The target is the CdiI immunity protein domain-containing protein from Nocardioides.

Target sequence: MEDLRQLMAAYFHQDWWAEYDGLWESAVDDFARREPDRVAGASDQIHALLDEDEADEALGQTLDDLGNFYDAGHAPGANRAWLQQVGEQLAD

Starting minibinder: MVAYELGDMLFEALREEEPSVIVRAVKALRRRLREAVEEKVGIPFPPNPPDIPLEPLTQEEIERIIREVAAELGVEVPESFWERVRRELQ

Predicted structure:
């Protein structure tokens, strides 16, 4: 989890919105640019979390435990959908 | 004052707490403030907080929301934080 923890805690920190002008994609791109040796590990960890059959609220809490200040919103499955997009962003 | 800034004030006030508790408290506060303003003005806002002005809310409503978040997370909020909130909202 250390590579995904670095993405969440260091890039989706309490002021991430101001740093990346509200664009979560920019935070992911900054991580990939600055820490390319962590990208494969972070991607593997994302896929592991997405393969778990847990409620979306539990996924959100796991991300909070990793230091994530991004709020995916209230829609059903919102944390899962966002984390899928993060994984896709890392693959680009 | 905006919801984002009040969240930062809470982050600093709770910095001795466990990291996950801080994250959940700040996110809960920002979310509840957004929802309360949405109800007052009848306009939805995006979930990630931007510049949501708190003027539609009374000081009593803002303080109630903070107390509810603190109780939900089982944390005590320092009196210096309350003094700052009251000063900033007056």
């Amino acid at each position: 989890m250390e590579d995904l923890r670095q993405l969440m805690a260091a890039y989706f920190h309490q002021d991430w919105w101001a740093e990346y002008d509200g664009l979560w994609e920019s935070a992911v791109d900054d991580f990939a640019r600055r820490e390319p040796d962590r990208v494969a590990g972070a991607s593997d960890q994302i896929h592991a979390l997405l393969d778990e059959d847990e409620a979306d609220e539990a996924l959100g809490q796991t991300l909070d435990d990793l230091g994530n200040f991004y709020d995916a919103g209230h829609a059903p499955g919102a944390n899962r959908a966002w984390l899928q997009q993060v994984g896709e962003q890392l693959a680009d | 004052m905006v919801a984002y800034e009040l969240g930062d004030m809470l982050f600093e006030a709770l910095r001795e707490e466990e990291p996950s508790v801080i994250v959940r408290a700040v996110k809960a506060l920002r979310r509840r403030l957004r929802e309360a303003v949405e109800e007052k003005v009848g306009i939805p806002f995006p979930p990630n907080p931007p510049d949501i002005p708190l003027e539609p809310l009374t000081q009593e409503e803002i303080e109630r929301i903070i107390r509810e978040v603190a109780a939900e997370l089982g944390v005590e909020v320092p009196e210096s934080f309350w003094e700052r909130v009251r000063r900033e909202l007056q």

All structures and binding effects described here are inferred by computation, not observed.

The D8W/P47T variant is predicted to bind more weakly than the starting design, our first template. W8 removes a negative charge near target D15 but only grazes target Q14. In the binder's loop, T47 trades proline's contact with target G73 for one with D71, and binder R34 loses its salt bridge to D71. Neither substitution can be singled out, and both are dropped.

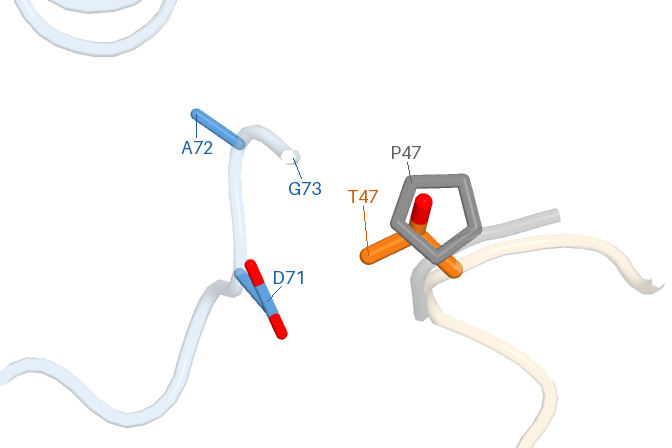
P47T near target D71, A72 and G73, with the old side chain in gray, the new one in orange and target residues in blue. Each close-up shows one of several predicted models, with close polar atoms joined by dashes; a bond that most other predictions lack is treated as absent in the text.

With P49A, predicted binding holds steady. The loop proline only brushes target W17, and alanine makes no lasting contact, so there seems to be little to lose. The template keeps P49.

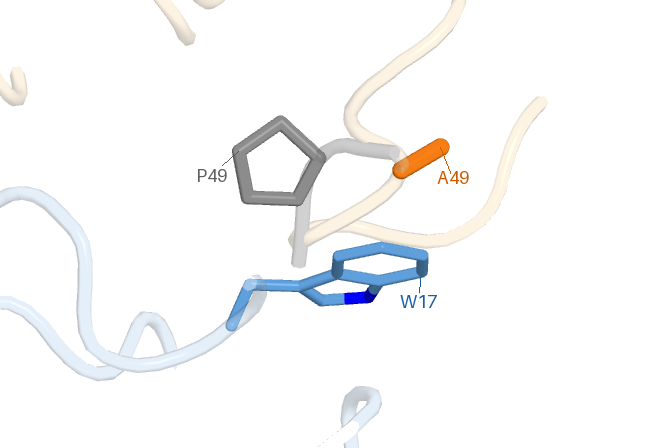
P49A beside target W17.

Judged against the template, the V23I variant's modelled hold on the target is looser. Isoleucine, in helix 2, meets the same target residues as valine (D64, G67 and F69), and binder R24 even gains a hydrogen bond to the backbone of target Q61. These contacts do not explain the decline. V23 stays.

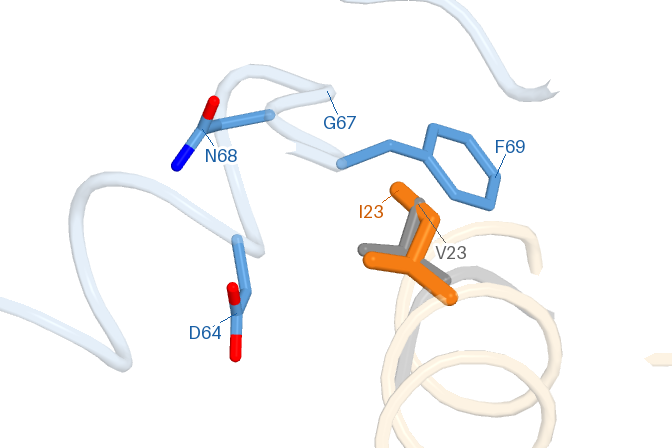
V23I among target D64, G67, N68 and F69.

The F11L variant is a weaker predicted binder than the template. Leucine still reaches from helix 1 to target Q14 and F69, but probably covers them less well than a broad aromatic ring. Binder R34 also loses its salt bridge to target D71. F11 is retained.

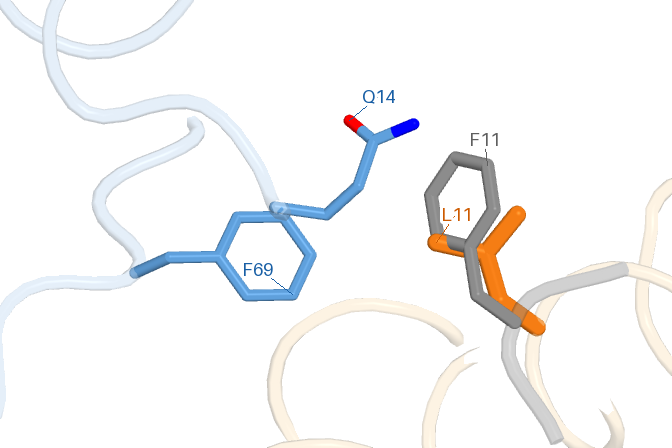
F11L next to target Q14 and F69.

With R31L/P47L in place, the modelled binder appears to underperform the template by a wide margin. R31, in helix 2, forms a salt bridge with target D71 and both hydrogen-bonds to and rests against target H74. Leucine keeps only a glancing touch on H74. L47 adds contact with target D71, while binder R24 stops nestling against target D64. Losing the arginine is the likelier cause, though it is not tested separately, and the pair is discarded.

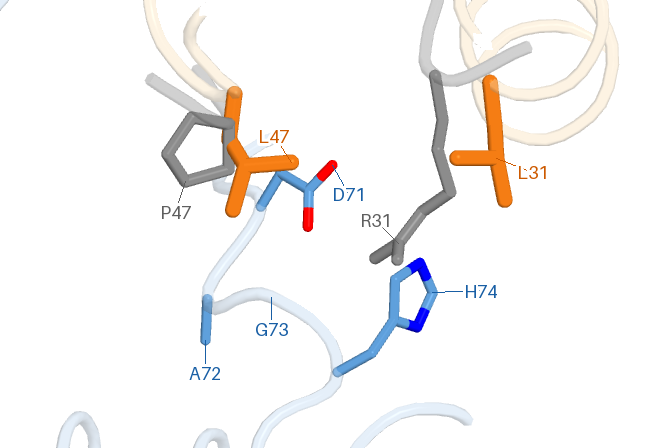
R31L and P47L around target D71, A72, G73 and H74.

With V26Y/E35H, predicted binding falls sharply. Both positions are in helix 2. Y26 preserves valine's contact with target F69 and hydrogen-bonds to the backbone of target Q14, while binder R30 loses its own bond to that backbone. H35 gives up glutamate's hydrogen bond to target H74. Crowding by the tyrosine or the lost bonds could be responsible, and the template is unchanged.

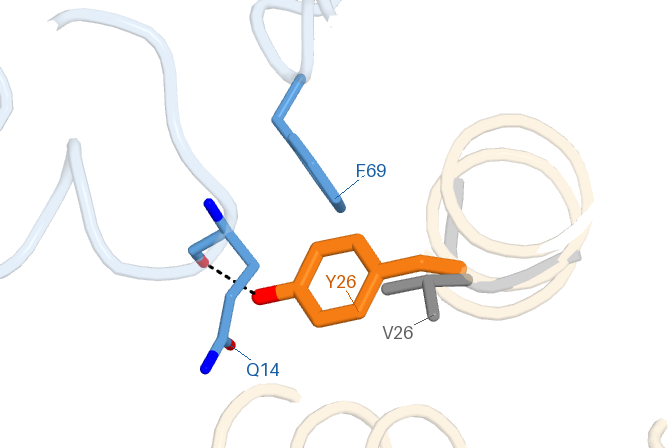
V26Y beside target Q14 and F69.

The P47I/P49D variant is computed to bind tighter than the template. I47 shifts from target G73 to D71, and D49 skims target W17 much as proline did. Replacing two rigid prolines may let the loop settle better, but the contacts give no clear reason. Binder R34 again loses its salt bridge to target D71, which therefore looks dispensable. This variant becomes the template.

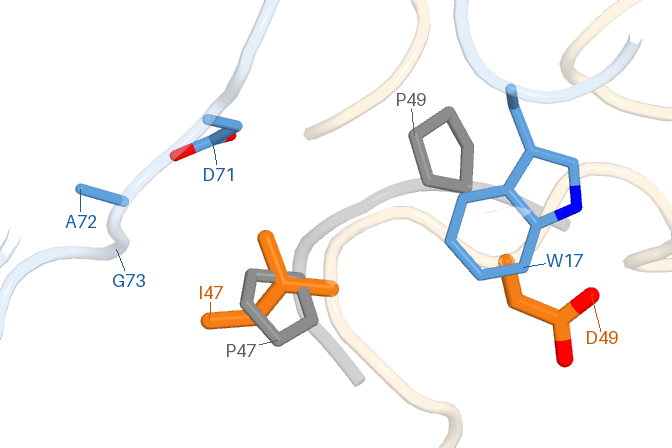
P47I and P49D near target W17, D71, A72 and G73.

With S20G/V23I, predicted binding improves. In helix 2, serine's contact with target D65 dwindles to glycine's faint touch on D64 and D65, while I23 keeps valine's partners. Binder R24 gains the backbone hydrogen bond to target Q61, and binder D49 leans more fully on target W17. Binder D8 no longer sits close to target D15, and binder R30 loses its bond to target Q14.

Since V23I alone was unfavorable, context seems to matter: glycine may let the helix accommodate the larger isoleucine, although the loop has also changed since then. Both substitutions join the template.

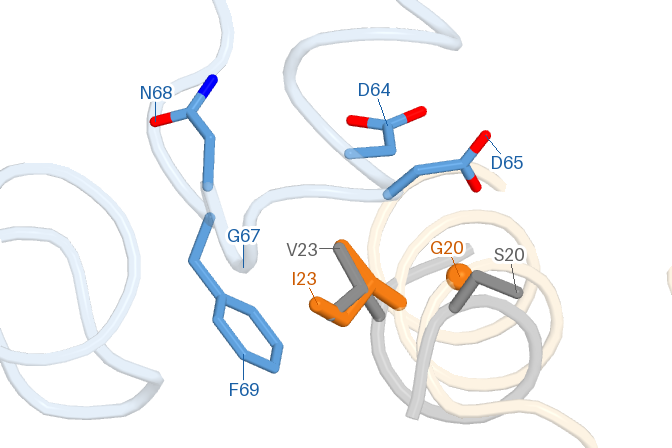
S20G and V23I facing target D64, D65, G67, N68 and F69.

Against the new template, the K27L variant's predicted grip is far looser. This helix 2 lysine forms a salt bridge with target D64, hydrogen-bonds to the backbone of N68 and Y70, and lies against F69 and D71. Leucine can supply none of the polar bonds, and the variant cannot be placed reliably on the target. K27 looks like an anchor and is kept.

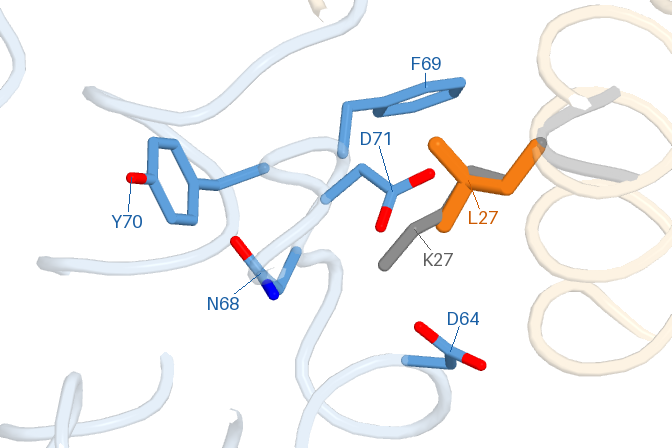
K27L, laid onto the template's pose, with target D64, N68, F69, Y70 and D71.

The F11Q/G20Y variant is expected to be a weaker binder than the template. Q11 hydrogen-bonds to target Q14 but gives up the ring's packing against Q14 and F69. Y20 puts a bulky group against target D65, where glycine left space. Either could be costly, though the first echoes F11L. Neither is adopted.

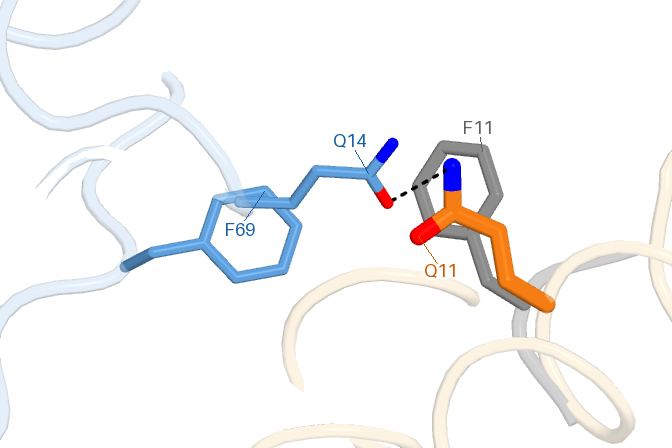
F11Q near target Q14 and F69.

With R24L/D49E in place, the binder is predicted to fall well short of the template. R24, in helix 2, pairs with target D65, lies along Q61 and D64, and hydrogen-bonds to the Q61 backbone, while D49 rests against target W17. The variant has no dependable modelled position, so its new contacts cannot be read. Removing a positive charge from an acidic patch is the more plausible cause, but D49E may contribute. Both are set aside.

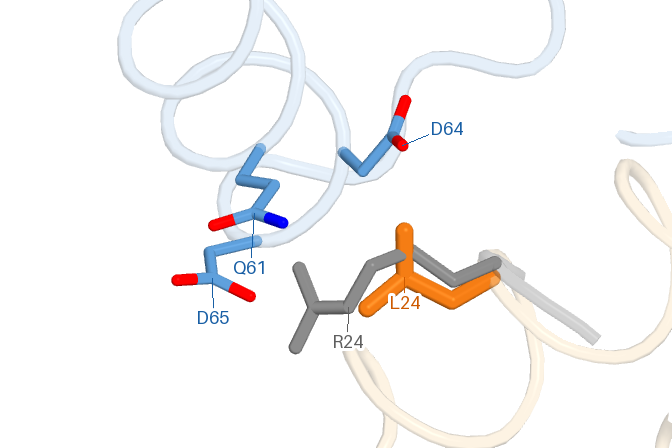
R24L with target Q61, D64 and D65.

With R31Y/N48Y, computed binding drops steeply. Y31 still touches target H74 but loses the hydrogen bond to it and the salt bridge to D71. In the loop, Y48 stays against target W16, W17 and D71, yet loses asparagine's contact with Y70 and its bond to the D71 backbone. The rings apparently cannot replace these polar links, and the template stands.

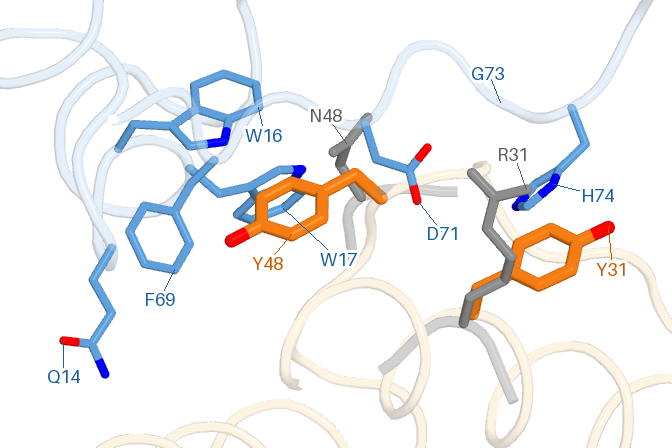
R31Y and N48Y near target W16, W17, D71 and H74.

The R30L/N48H variant is modelled to bind much more weakly than the template. R30, in helix 2, now only skims target Q14 and F69, and leucine makes no persistent contact. H48 keeps most of asparagine's interactions, and its backbone hydrogen-bonds to target W17. Elsewhere, binder D8 returns close to the like-charged target D15, and binder Y4 and K27 lose packing with target D15 and D71, respectively. The binder may be shifting, but the local changes alone do not explain so large a loss. The pair is rejected.

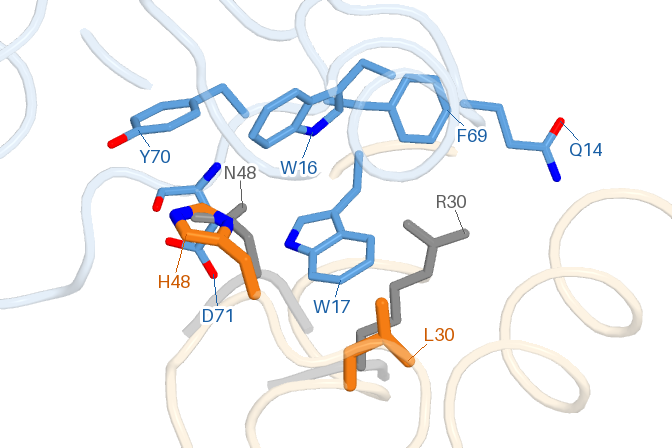
R30L and N48H around target Q14, W16, W17, F69, Y70 and D71.

With R31K, predicted binding is about unchanged. Lysine stays against target H74 without arginine's hydrogen bond or salt bridge, and binder Y4 gains contact with target Q14. Those particular bonds thus seem unnecessary. Unlike leucine and tyrosine, lysine keeps a positive charge near target D71, which may be enough. The template retains R31.

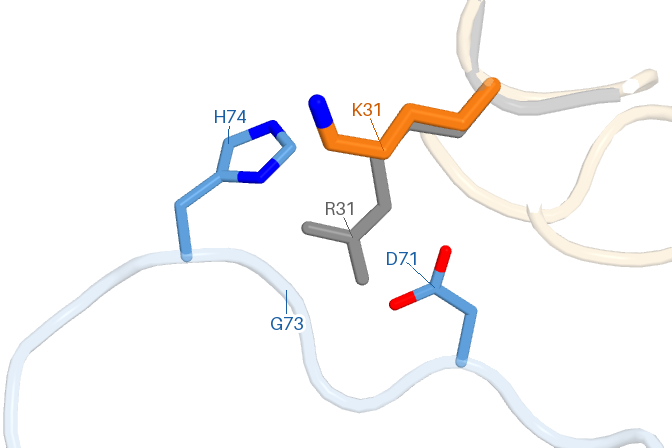
R31K near target D71, G73 and H74.

Compared with the template, the D8R variant's predicted hold is firmer. In helix 1, aspartate's hydrogen bond to target Q14 gives way to a salt bridge between arginine and target D15. Matching charges this way plausibly outweighs the packing lost between binder K27 and target D71, and between binder D49 and target W17. D8R enters the template.

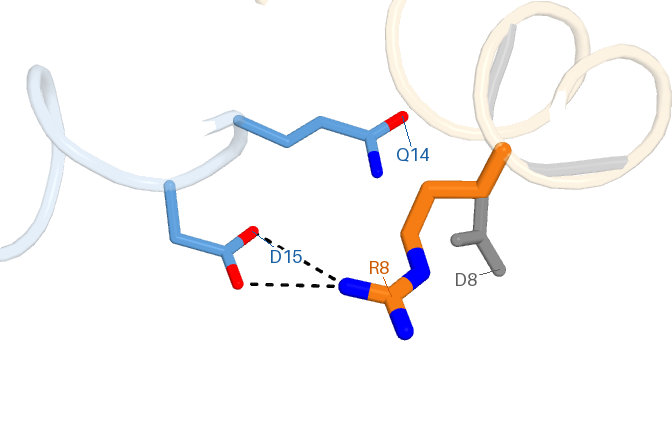
D8R beside target Q14 and D15.

The F11P variant is computed to be a weaker binder than the template. Proline hardly reaches target Q14, loses F69 altogether and may distort helix 1. Binder D49 regains contact with target W17, apparently without compensating. F11 remains.

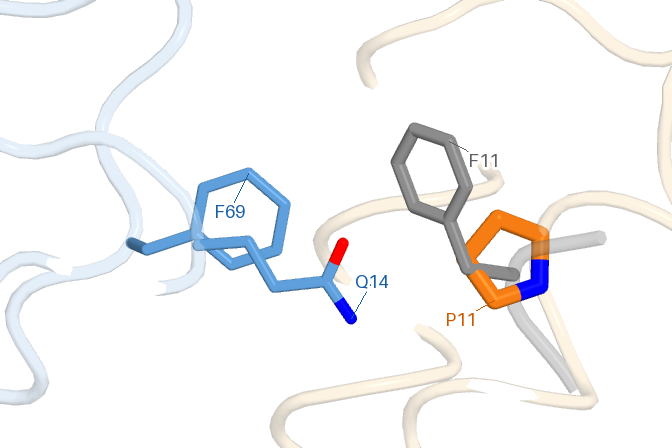
F11P near target Q14 and F69.

The best design overall carries D8R/S20G/V23I/P47I/P49D. It is predicted to bind far better than the starting design, with a confidently modelled interface.

Final sequence: MVAYELGRMLFEALREEEPGVIIRAVKALRRRLREAVEEKVGIPFPINDPDIPLEPLTQEEIERIIREVAAELGVEVPESFWERVRRELQ

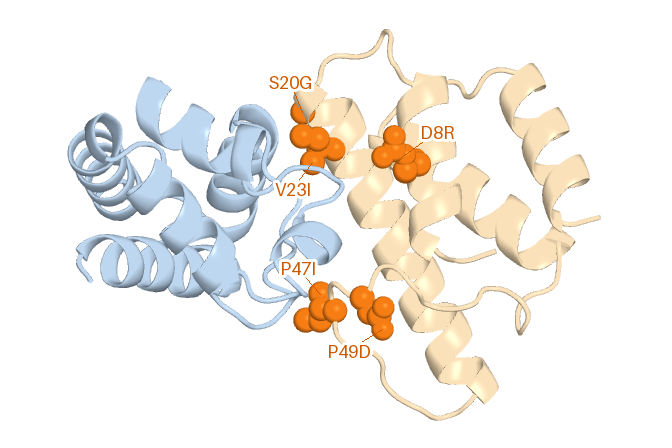
The final complex, with the target in pale blue, the binder in pale orange and the side chains that differ from the start as orange spheres.

Against this target, the predictions favor positive side chains facing its aspartates: binder R8 at D15, R24 and K27 at D64 and D65, and arginine or lysine at position 31, near D71 and H74. K27 has the clearest support, probably because it also bonds to the target's backbone.

Target F69 appears to want nonpolar company, supplied by binder F11, I23 and V26. The aromatic ring at 11 is preferred to every replacement tried, whereas I23 is favored only alongside G20 and the revised loop. In that loop, binder I47 meets target D71, P50 meets W17, and N48 fits against W16, W17 and Y70 while bonding to the D71 backbone. Binder Y4 adds a hydrogen bond to target D15.

The predictions argue against removing the positive charge at binder position 24, 27 or 31, and against bulky rings at 20, 26 or 48. Apart from K27, these warnings come from paired substitutions, so they are less certain for any one position.